Interviewer: The target is a GNAT family acetyltransferase from Oxalobacteraceae.

Target sequence: MDLDLQFRLMKAAPTAKVLQAFRQDANMAGIAPPANAADARGRIQWISVELKNRQIGIARLELAAPEFCFVSELMILSAYRGQGIGHWVMKRVEQYCLELGIKRLLLEAGHGTDNFYKSQAFVADPLIPRLLRKEINPFQRKMFSPLFQ

Starting minibinder: MSEKEKIRKEILKKLDEAFEEFYEENKELFSEENLFDLLEELLKKVEPYVKEYEKEIKSSVAPYIFLQFRKALSR

This is the structural model for those sequences.
Amino acid sequence: MDLDLQFRLMKAAPTAKVLQAFRQDANMAGIAPPANAADARGRIQWISVELKNRQIGIARLELAAPEFCFVSELMILSAYRGQGIGHWVMKRVEQYCLELGIKRLLLEAGHGTDNFYKSQAFVADPLIPRLLRKEINPFQRKMFSPLFQ
Amino acid sequence: MSEKEKIRKEILKKLDEAFEEFYEENKELFSEENLFDLLEELLKKVEPYVKEYEKEIKSSVAPYIFLQFRKALSR
């Protein structure tokens, strides 16, 4: 991918207007992020996906370190879909979680997204079939550079 | 019914019963701010039930209870 993409950790939750725009573009009827201010404890991290400083995607990470990160609200604007951007985002999420010492990613696949996640080695949870999970191997960092093995 | 499906149903039944009892006992404390403290407390209570199961299944207990807590916050 030769797009100039940026993965930015948002300092605050998106505004209701921004989140609703993404949801409408995705044809989602939906609830804004919980009003419970979970961000106050730093357990909710929103991600902005940007192309040349334009926000073209968003994601919500609920961090339960070290056990898991629950990924939700992953939306890429329809004009930018089909270019591997979602895959790029998920790889960045995995790297971020690895650096935090998080053991696994969790999510509930939306309508029509099962194959997208399963192609990235997500598997059904043994207790909750609608929940997809991916284990984050702590030794993956060493595998990125075999010359340091 | 397969052995794994029987085990799965047994575990989920025990977790659901433990969660509902815990929820009723701790209803006033149920909040986003207390969520992980409550999660840790309930996990300690169910640990004897789940200790005998395979590692793969045990690794799903915390996620399952977490999702039940998230659902309960909308009650």

All effects on binding are estimated from computed structures, and none has been tested by experiment.

What happens when the binder takes glutamine in place of Asn34, phenylalanine in place of Ala62 and arginine in place of Leu73?

Designer: Predicted binding is reduced, and the variant has no reliable pose. Only Ala62 was near enough to graze the target, at Phe68. A large ring may crowd that spot, but the three mutations can't be separated.

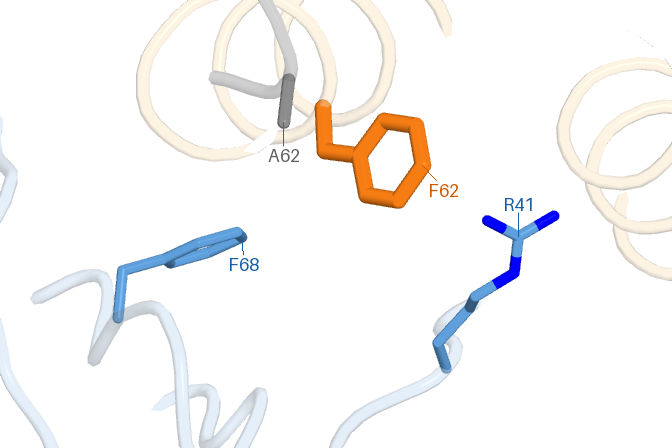
Phenylalanine in place of binder Ala62 beside target Arg41 and Phe68, with the old side chain gray, the new one orange and target residues blue. Each close-up shows one of several predicted models, with close polar atoms joined by dashes; only those that persist from model to model count as bonds in the text.

Interviewer: And isoleucine in place of Arg8, with tyrosine in place of both Glu32 and Val61?

Designer: Predicted binding is essentially unchanged. Tyr32 removes a negative charge near target Glu62 and hydrogen-bonds to that residue and target Arg60, while Tyr61 rests against target Leu127. But Ile8 cannot make arginine's hydrogen bond to the Leu127 backbone, and the binder shifts, losing its Ser60 bond to target Asp125. Gains and losses seem to cancel.

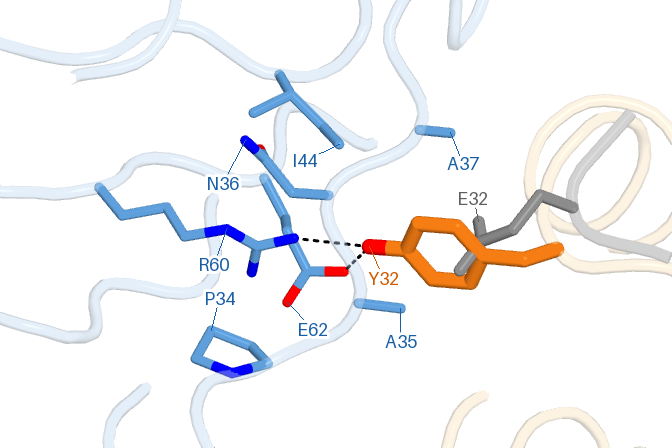
Tyrosine in place of binder Glu32, with target Ala35, Ile44, Arg60 and Glu62.

Interviewer: What about leucine in place of Asn34, and tyrosine in place of both Phe36 and Phe66?

Designer: Again, predicted binding holds level. Position 34 stays off the target, and Tyr36 keeps target Arg43 but loses Ala64. Tyr66 preserves the ring's contacts with target Glu62, Phe68 and Phe70, adding a hydrogen bond to that glutamate without evident benefit.

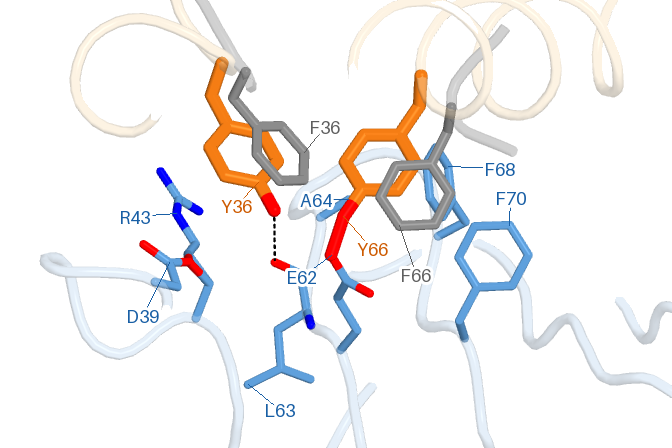
Tyrosine in place of binder Phe36 and Phe66, with target Arg43, Glu62, Phe68 and Phe70.

Interviewer: Suppose we put leucine in place of Ile11, asparagine in place of Leu35 and glutamate in place of Phe36?

Designer: That reduces predicted binding and leaves the placement uncertain. Phe36 lay against target Arg43 and Ala64. Making it and its neighbor polar may strip useful hydrophobic surface from the second helix.

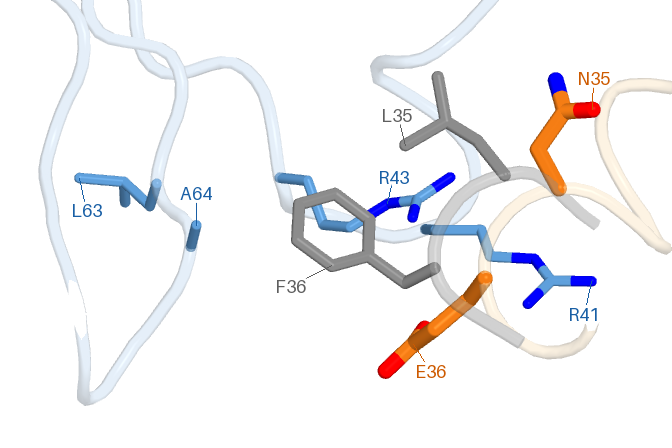
Glutamate in place of binder Phe36 and asparagine in place of Leu35, overlaid on the earlier pose near target Arg43 and Ala64.

Interviewer: How about tyrosine in place of Phe36, valine in place of Glu56 and glutamate in place of Pro63?

Designer: Predicted binding is reduced, with no dependable pose. Tyr36 was tolerated earlier, which points toward the others. Glu56 touched target Pro126, and Pro63 sat against target Leu106, where a charge could be costly.

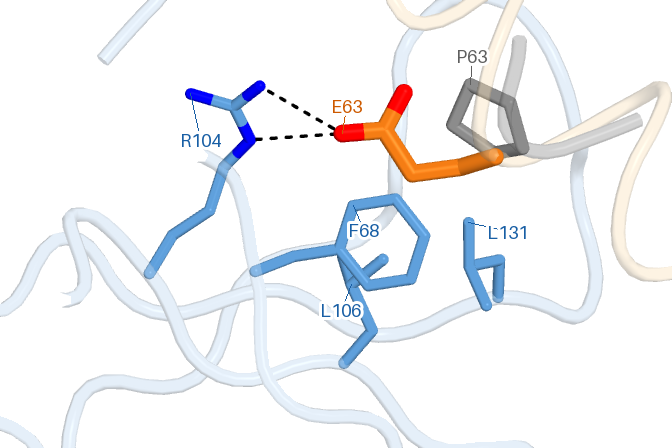
Glutamate in place of binder Pro63, with target Phe68, Arg104, Leu106 and Leu131.

Interviewer: What comes of tyrosine in place of Leu35, leucine in place of Phe36 and proline in place of Glu54?

Designer: Predicted binding is greatly improved, and this becomes the baseline. Leu35 had no lasting contact, whereas Tyr35 hydrogen-bonds to target Glu62. Leu36 still lies against target Arg43, which gains a salt bridge from binder Glu40. Pro54 stays off the target, though it might stiffen its loop. No single mutation can take the credit.

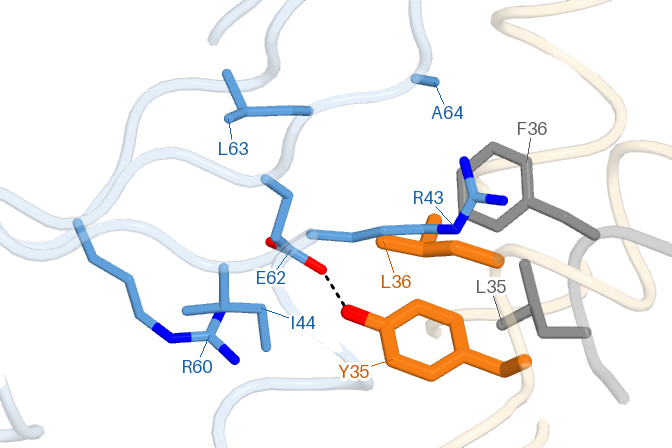
Leucine in place of binder Phe36 and tyrosine in place of Leu35, with target Arg43, Arg60 and Glu62.

Interviewer: And phenylalanine in place of Ala62, isoleucine in place of Phe66 and tyrosine in place of Leu67?

Designer: Predicted binding is sharply reduced, and no convincing pose emerges. All three sit on the third helix: Ala62 met target Glu67 and Phe68, Phe66 covered target Phe68 and Phe70, and Leu67 met target Ile128 and Leu131. Reshaping them together probably spoils a close fit.

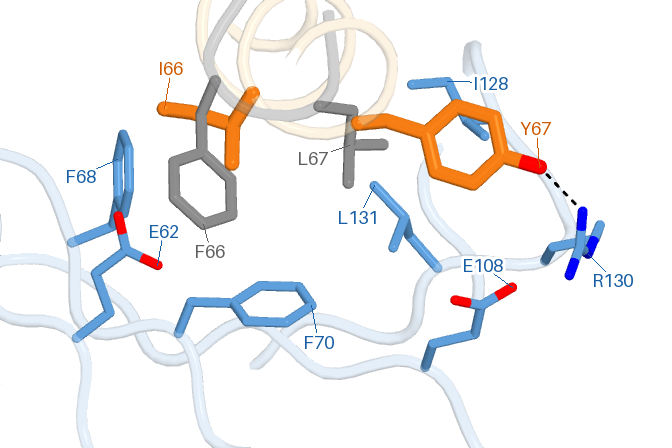
Tyrosine in place of binder Leu67 and isoleucine in place of Phe66, with target Phe68, Phe70, Ile128 and Leu131.

Interviewer: What about aspartate in place of Glu32, phenylalanine in place of Tyr35 and glutamate in place of Asp37?

Designer: The variant leaves predicted binding about where it was. Phe35 gives up the hydrogen bond to target Glu62 and leans on target Arg43. Asp32 forms a salt bridge to that arginine, while positions 37 and 40 lose theirs. This patch seems to accept several arrangements.

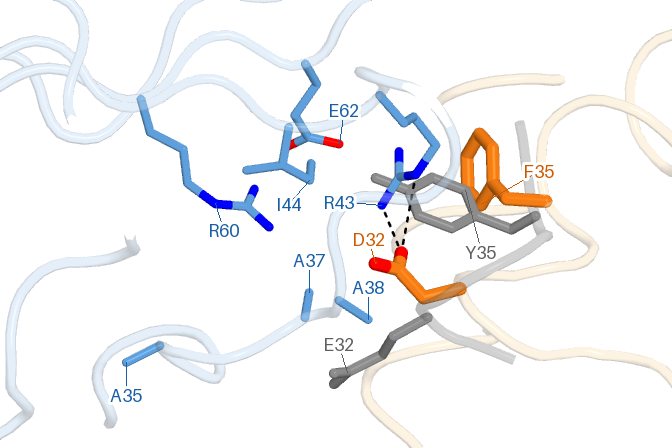
Aspartate in place of binder Glu32 and phenylalanine in place of Tyr35, with target Arg43, Arg60 and Glu62.

Interviewer: What does glutamine in place of Arg70 do alone?

Designer: It greatly reduces predicted binding. The arginine formed a salt bridge with target Glu62 and lay against target Phe70. Glutamine keeps only a hydrogen bond to that glutamate. Arginine's charge and reach apparently outweigh any repulsion from nearby target Arg60.

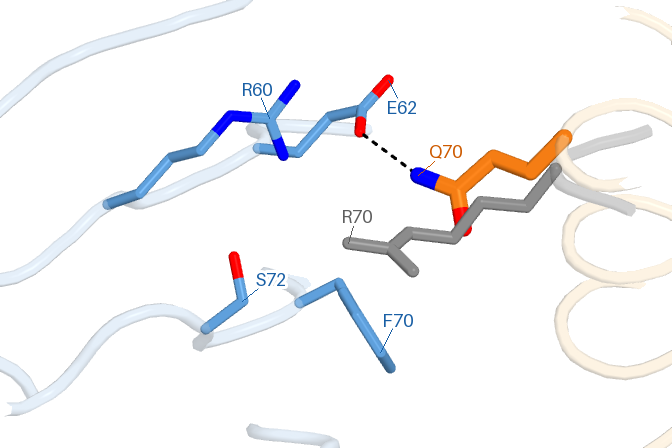
Glutamine in place of binder Arg70, with target Arg60, Glu62 and Phe70.

Interviewer: And glutamine in place of Tyr35, arginine in place of Glu56 and tyrosine in place of Arg70?

Designer: Here too, predicted binding is much reduced. Gln35 maintains the hydrogen bond to target Glu62, and position 56 still only brushes target Pro126. Tyr70 contacts target Phe70 but cannot form the salt bridge, the likeliest cause.

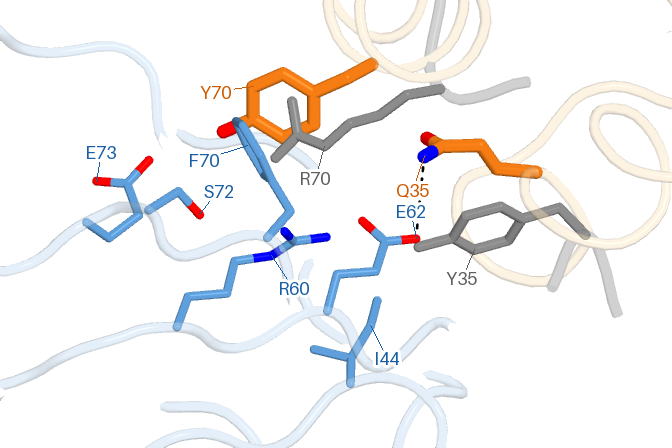
Tyrosine in place of binder Arg70 and glutamine in place of Tyr35, with target Arg60, Glu62 and Phe70.

Interviewer: What of asparagine in place of Ser59, histidine in place of Phe66 and phenylalanine in place of Arg70?

Designer: Predicted binding is heavily reduced, without a trustworthy pose. Losing Arg70 might suffice, but the variant also makes the ring at 66 smaller and more polar and replaces a serine that hydrogen-bonded to target Arg133.

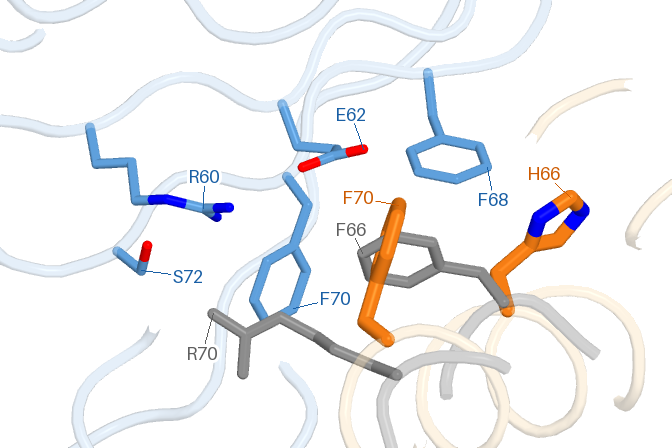
Phenylalanine in place of binder Arg70 and histidine in place of Phe66, with target Glu62, Phe68 and Phe70.

Interviewer: How about lysine in place of both Arg8 and Ser74, with leucine in place of Ile65?

Designer: This improves predicted binding, so all three carry forward. Lys8, on the first helix, still lies against target Leu127, but its hydrogen bond moves from that residue's backbone to that of target Pro126. Leu65 and Lys74 make no steady contact. They may favor the helix, but the contacts don't clearly explain the gain.

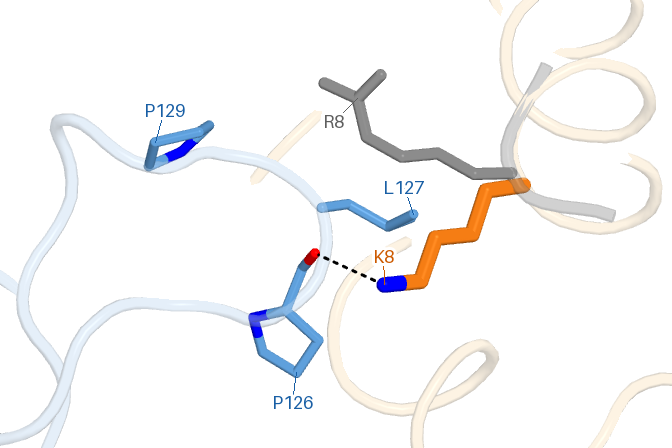
Lysine in place of binder Arg8, with target Pro126, Leu127 and Pro129.

Interviewer: And just leucine in place of Ile11?

Designer: Predicted binding is effectively unchanged. Either side chain only skims target Leu127, so the baseline keeps isoleucine.

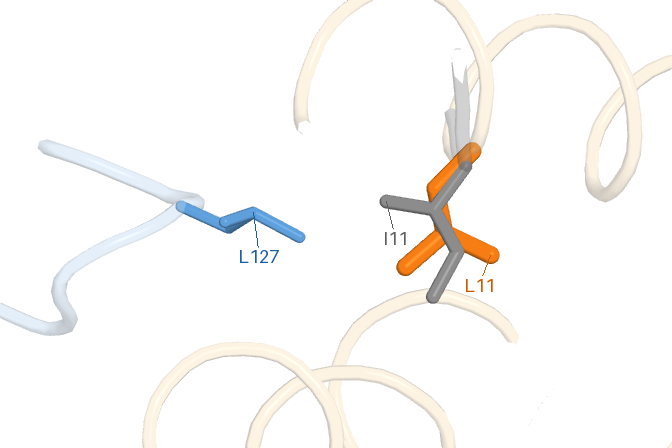
Leucine in place of binder Ile11, with target Leu127.

Interviewer: What about phenylalanine in place of Ser59, and methionine in place of both Ala62 and Phe66?

Designer: There is a large reduction in predicted binding, and the pose is unresolved. The variant removes the serine hydroxyl that bonded to target Arg133 and the ring that covered target Phe68 and Phe70. It also enlarges position 62, so the cause is ambiguous.

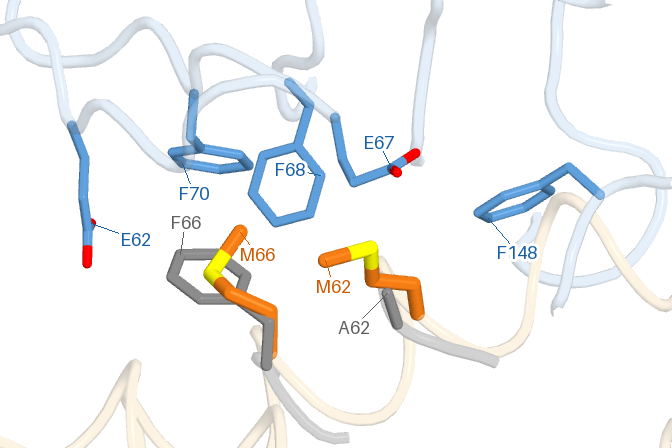
Methionine in place of binder Phe66 and Ala62, with target Glu62, Glu67, Phe68 and Phe70.

Interviewer: And just leucine in place of Ile57?

Designer: Predicted binding is improved, giving a new baseline. The isoleucine had only a glancing contact with target Leu127, whereas leucine settles against target Pro126. Branching farther from the backbone probably suits this hydrophobic loop better.

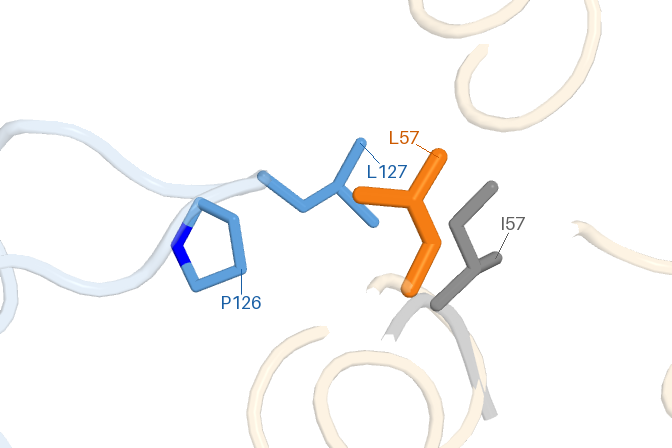
Leucine in place of binder Ile57, with target Pro126 and Leu127.

Interviewer: Suppose we put aspartate in place of Glu32, alanine in place of Leu36 and methionine in place of Phe66?

Designer: Predicted binding is strongly reduced. Asp32 and Ala36 both contact target Arg43, but binder Asp37 and Glu40 lose their salt bridges to it. Met66 touches the same residues the ring did, though perhaps less snugly. Their separate effects are unknown.

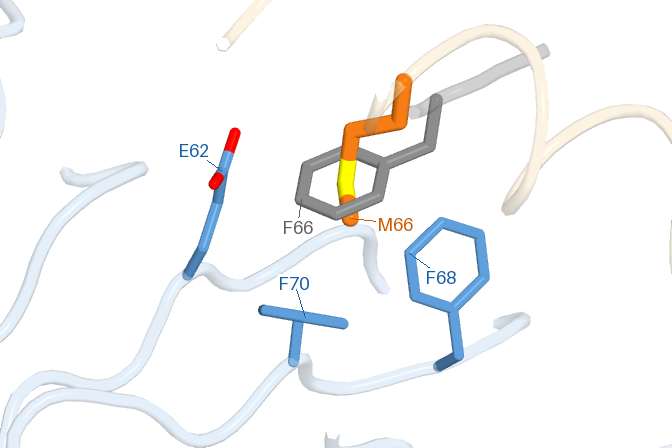
Methionine in place of binder Phe66, with target Glu62, Phe68 and Phe70.

Interviewer: What about leucine in place of Ile11, tyrosine in place of Leu67 and asparagine in place of Arg70?

Designer: The result is greatly reduced predicted binding. Leu11 was neutral alone, and Tyr67 keeps target Ile128 while gaining a hydrogen bond to target Glu108. Asn70, however, loses steady contact altogether, including the salt bridge to target Glu62, which probably dominates.

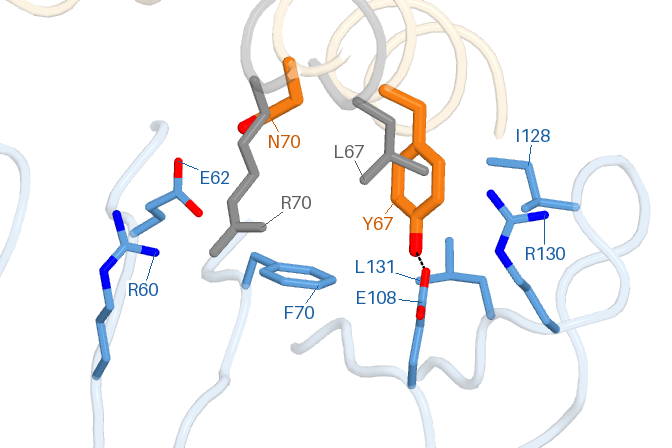
Tyrosine in place of binder Leu67 and asparagine in place of Arg70, with target Glu62, Phe70, Glu108 and Ile128.

Interviewer: And isoleucine in place of Phe66 by itself?

Designer: Predicted binding is markedly reduced, by a large margin. Isoleucine still meets target Phe68 and Phe70 but no longer reaches target Glu62, and binder Ala62, Leu67 and Arg70 each lose a contact. Hydrophobicity alone seems insufficient without a broad, flat ring.

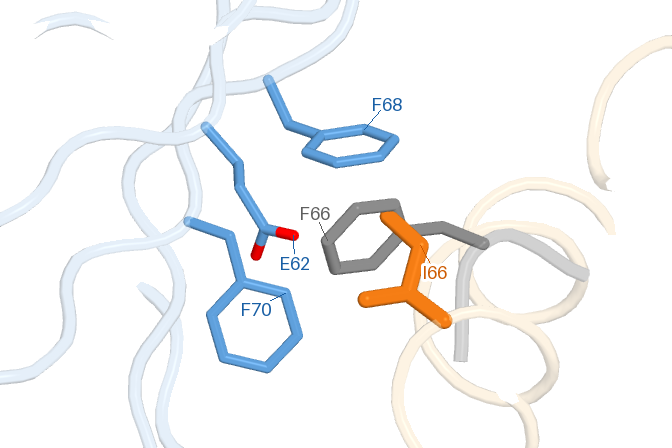
Isoleucine in place of binder Phe66, with target Glu62, Phe68 and Phe70.

Interviewer: How about glutamate in place of Leu67?

Designer: It reduces predicted binding severely. Leucine nestled against target Phe70 and Ile128. Glutamate keeps Ile128 and gains a salt bridge to target Arg130, but loses Phe70 and brings its charge close to target Glu108. The new bridge apparently cannot pay for a charge in this largely hydrophobic spot.

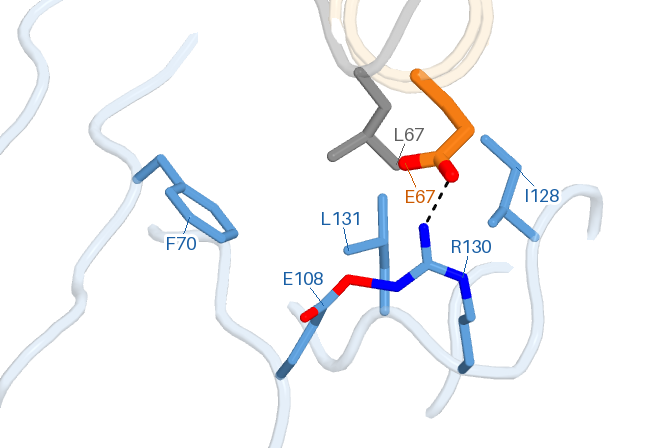
Glutamate in place of binder Leu67, with target Phe70, Glu108, Ile128 and Arg130.

Interviewer: Which design comes out best overall?

Designer: The baseline carrying Lys8, Tyr35, Leu36, Pro54, Leu57, Leu65 and Lys74. Its predicted binding is greatly improved over the start, and its interface is modeled with confidence.

Final sequence: MSEKEKIKKEILKKLDEAFEEFYEENKELFSEENYLDLLEELLKKVEPYVKEYPKELKSSVAPYLFLQFRKALKR

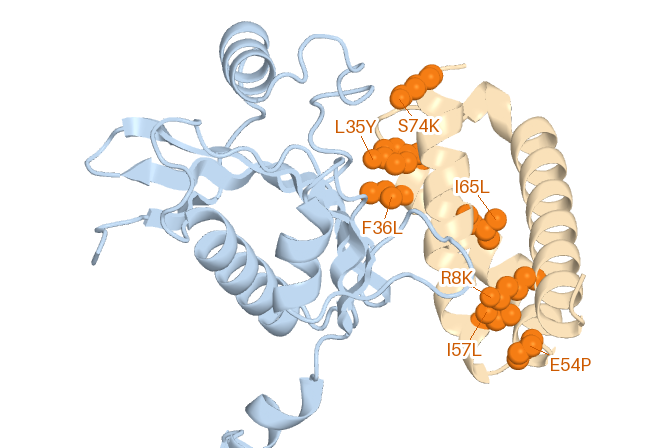
The final complex, with the target pale blue, the binder pale orange and side chains that differ from the start as orange spheres.

Interviewer: What does this target want from a binder?

Designer: The predictions favor a third helix with an aromatic ring at 66 over target Phe68 and Phe70, leucine at 67 against target Ile128, and arginine at 70 paired with target Glu62. Single mutations support all three. Leucine at 57 suits target Pro126. The best model also keeps serines at 59 and 60 bonded to target Arg133, and compact residues at 62 and 63, though none of these was changed alone.

Around that core, the predictions favor lysine at 8 by the target's Pro126 loop, tyrosine or phenylalanine at 35, leucine at 36, and acidic residues facing target Arg43, with less certainty about each one's share. They argue against a neutral residue at 70, a nonaromatic one at 66, a negative charge at 67 and, more tentatively, bulk at 62.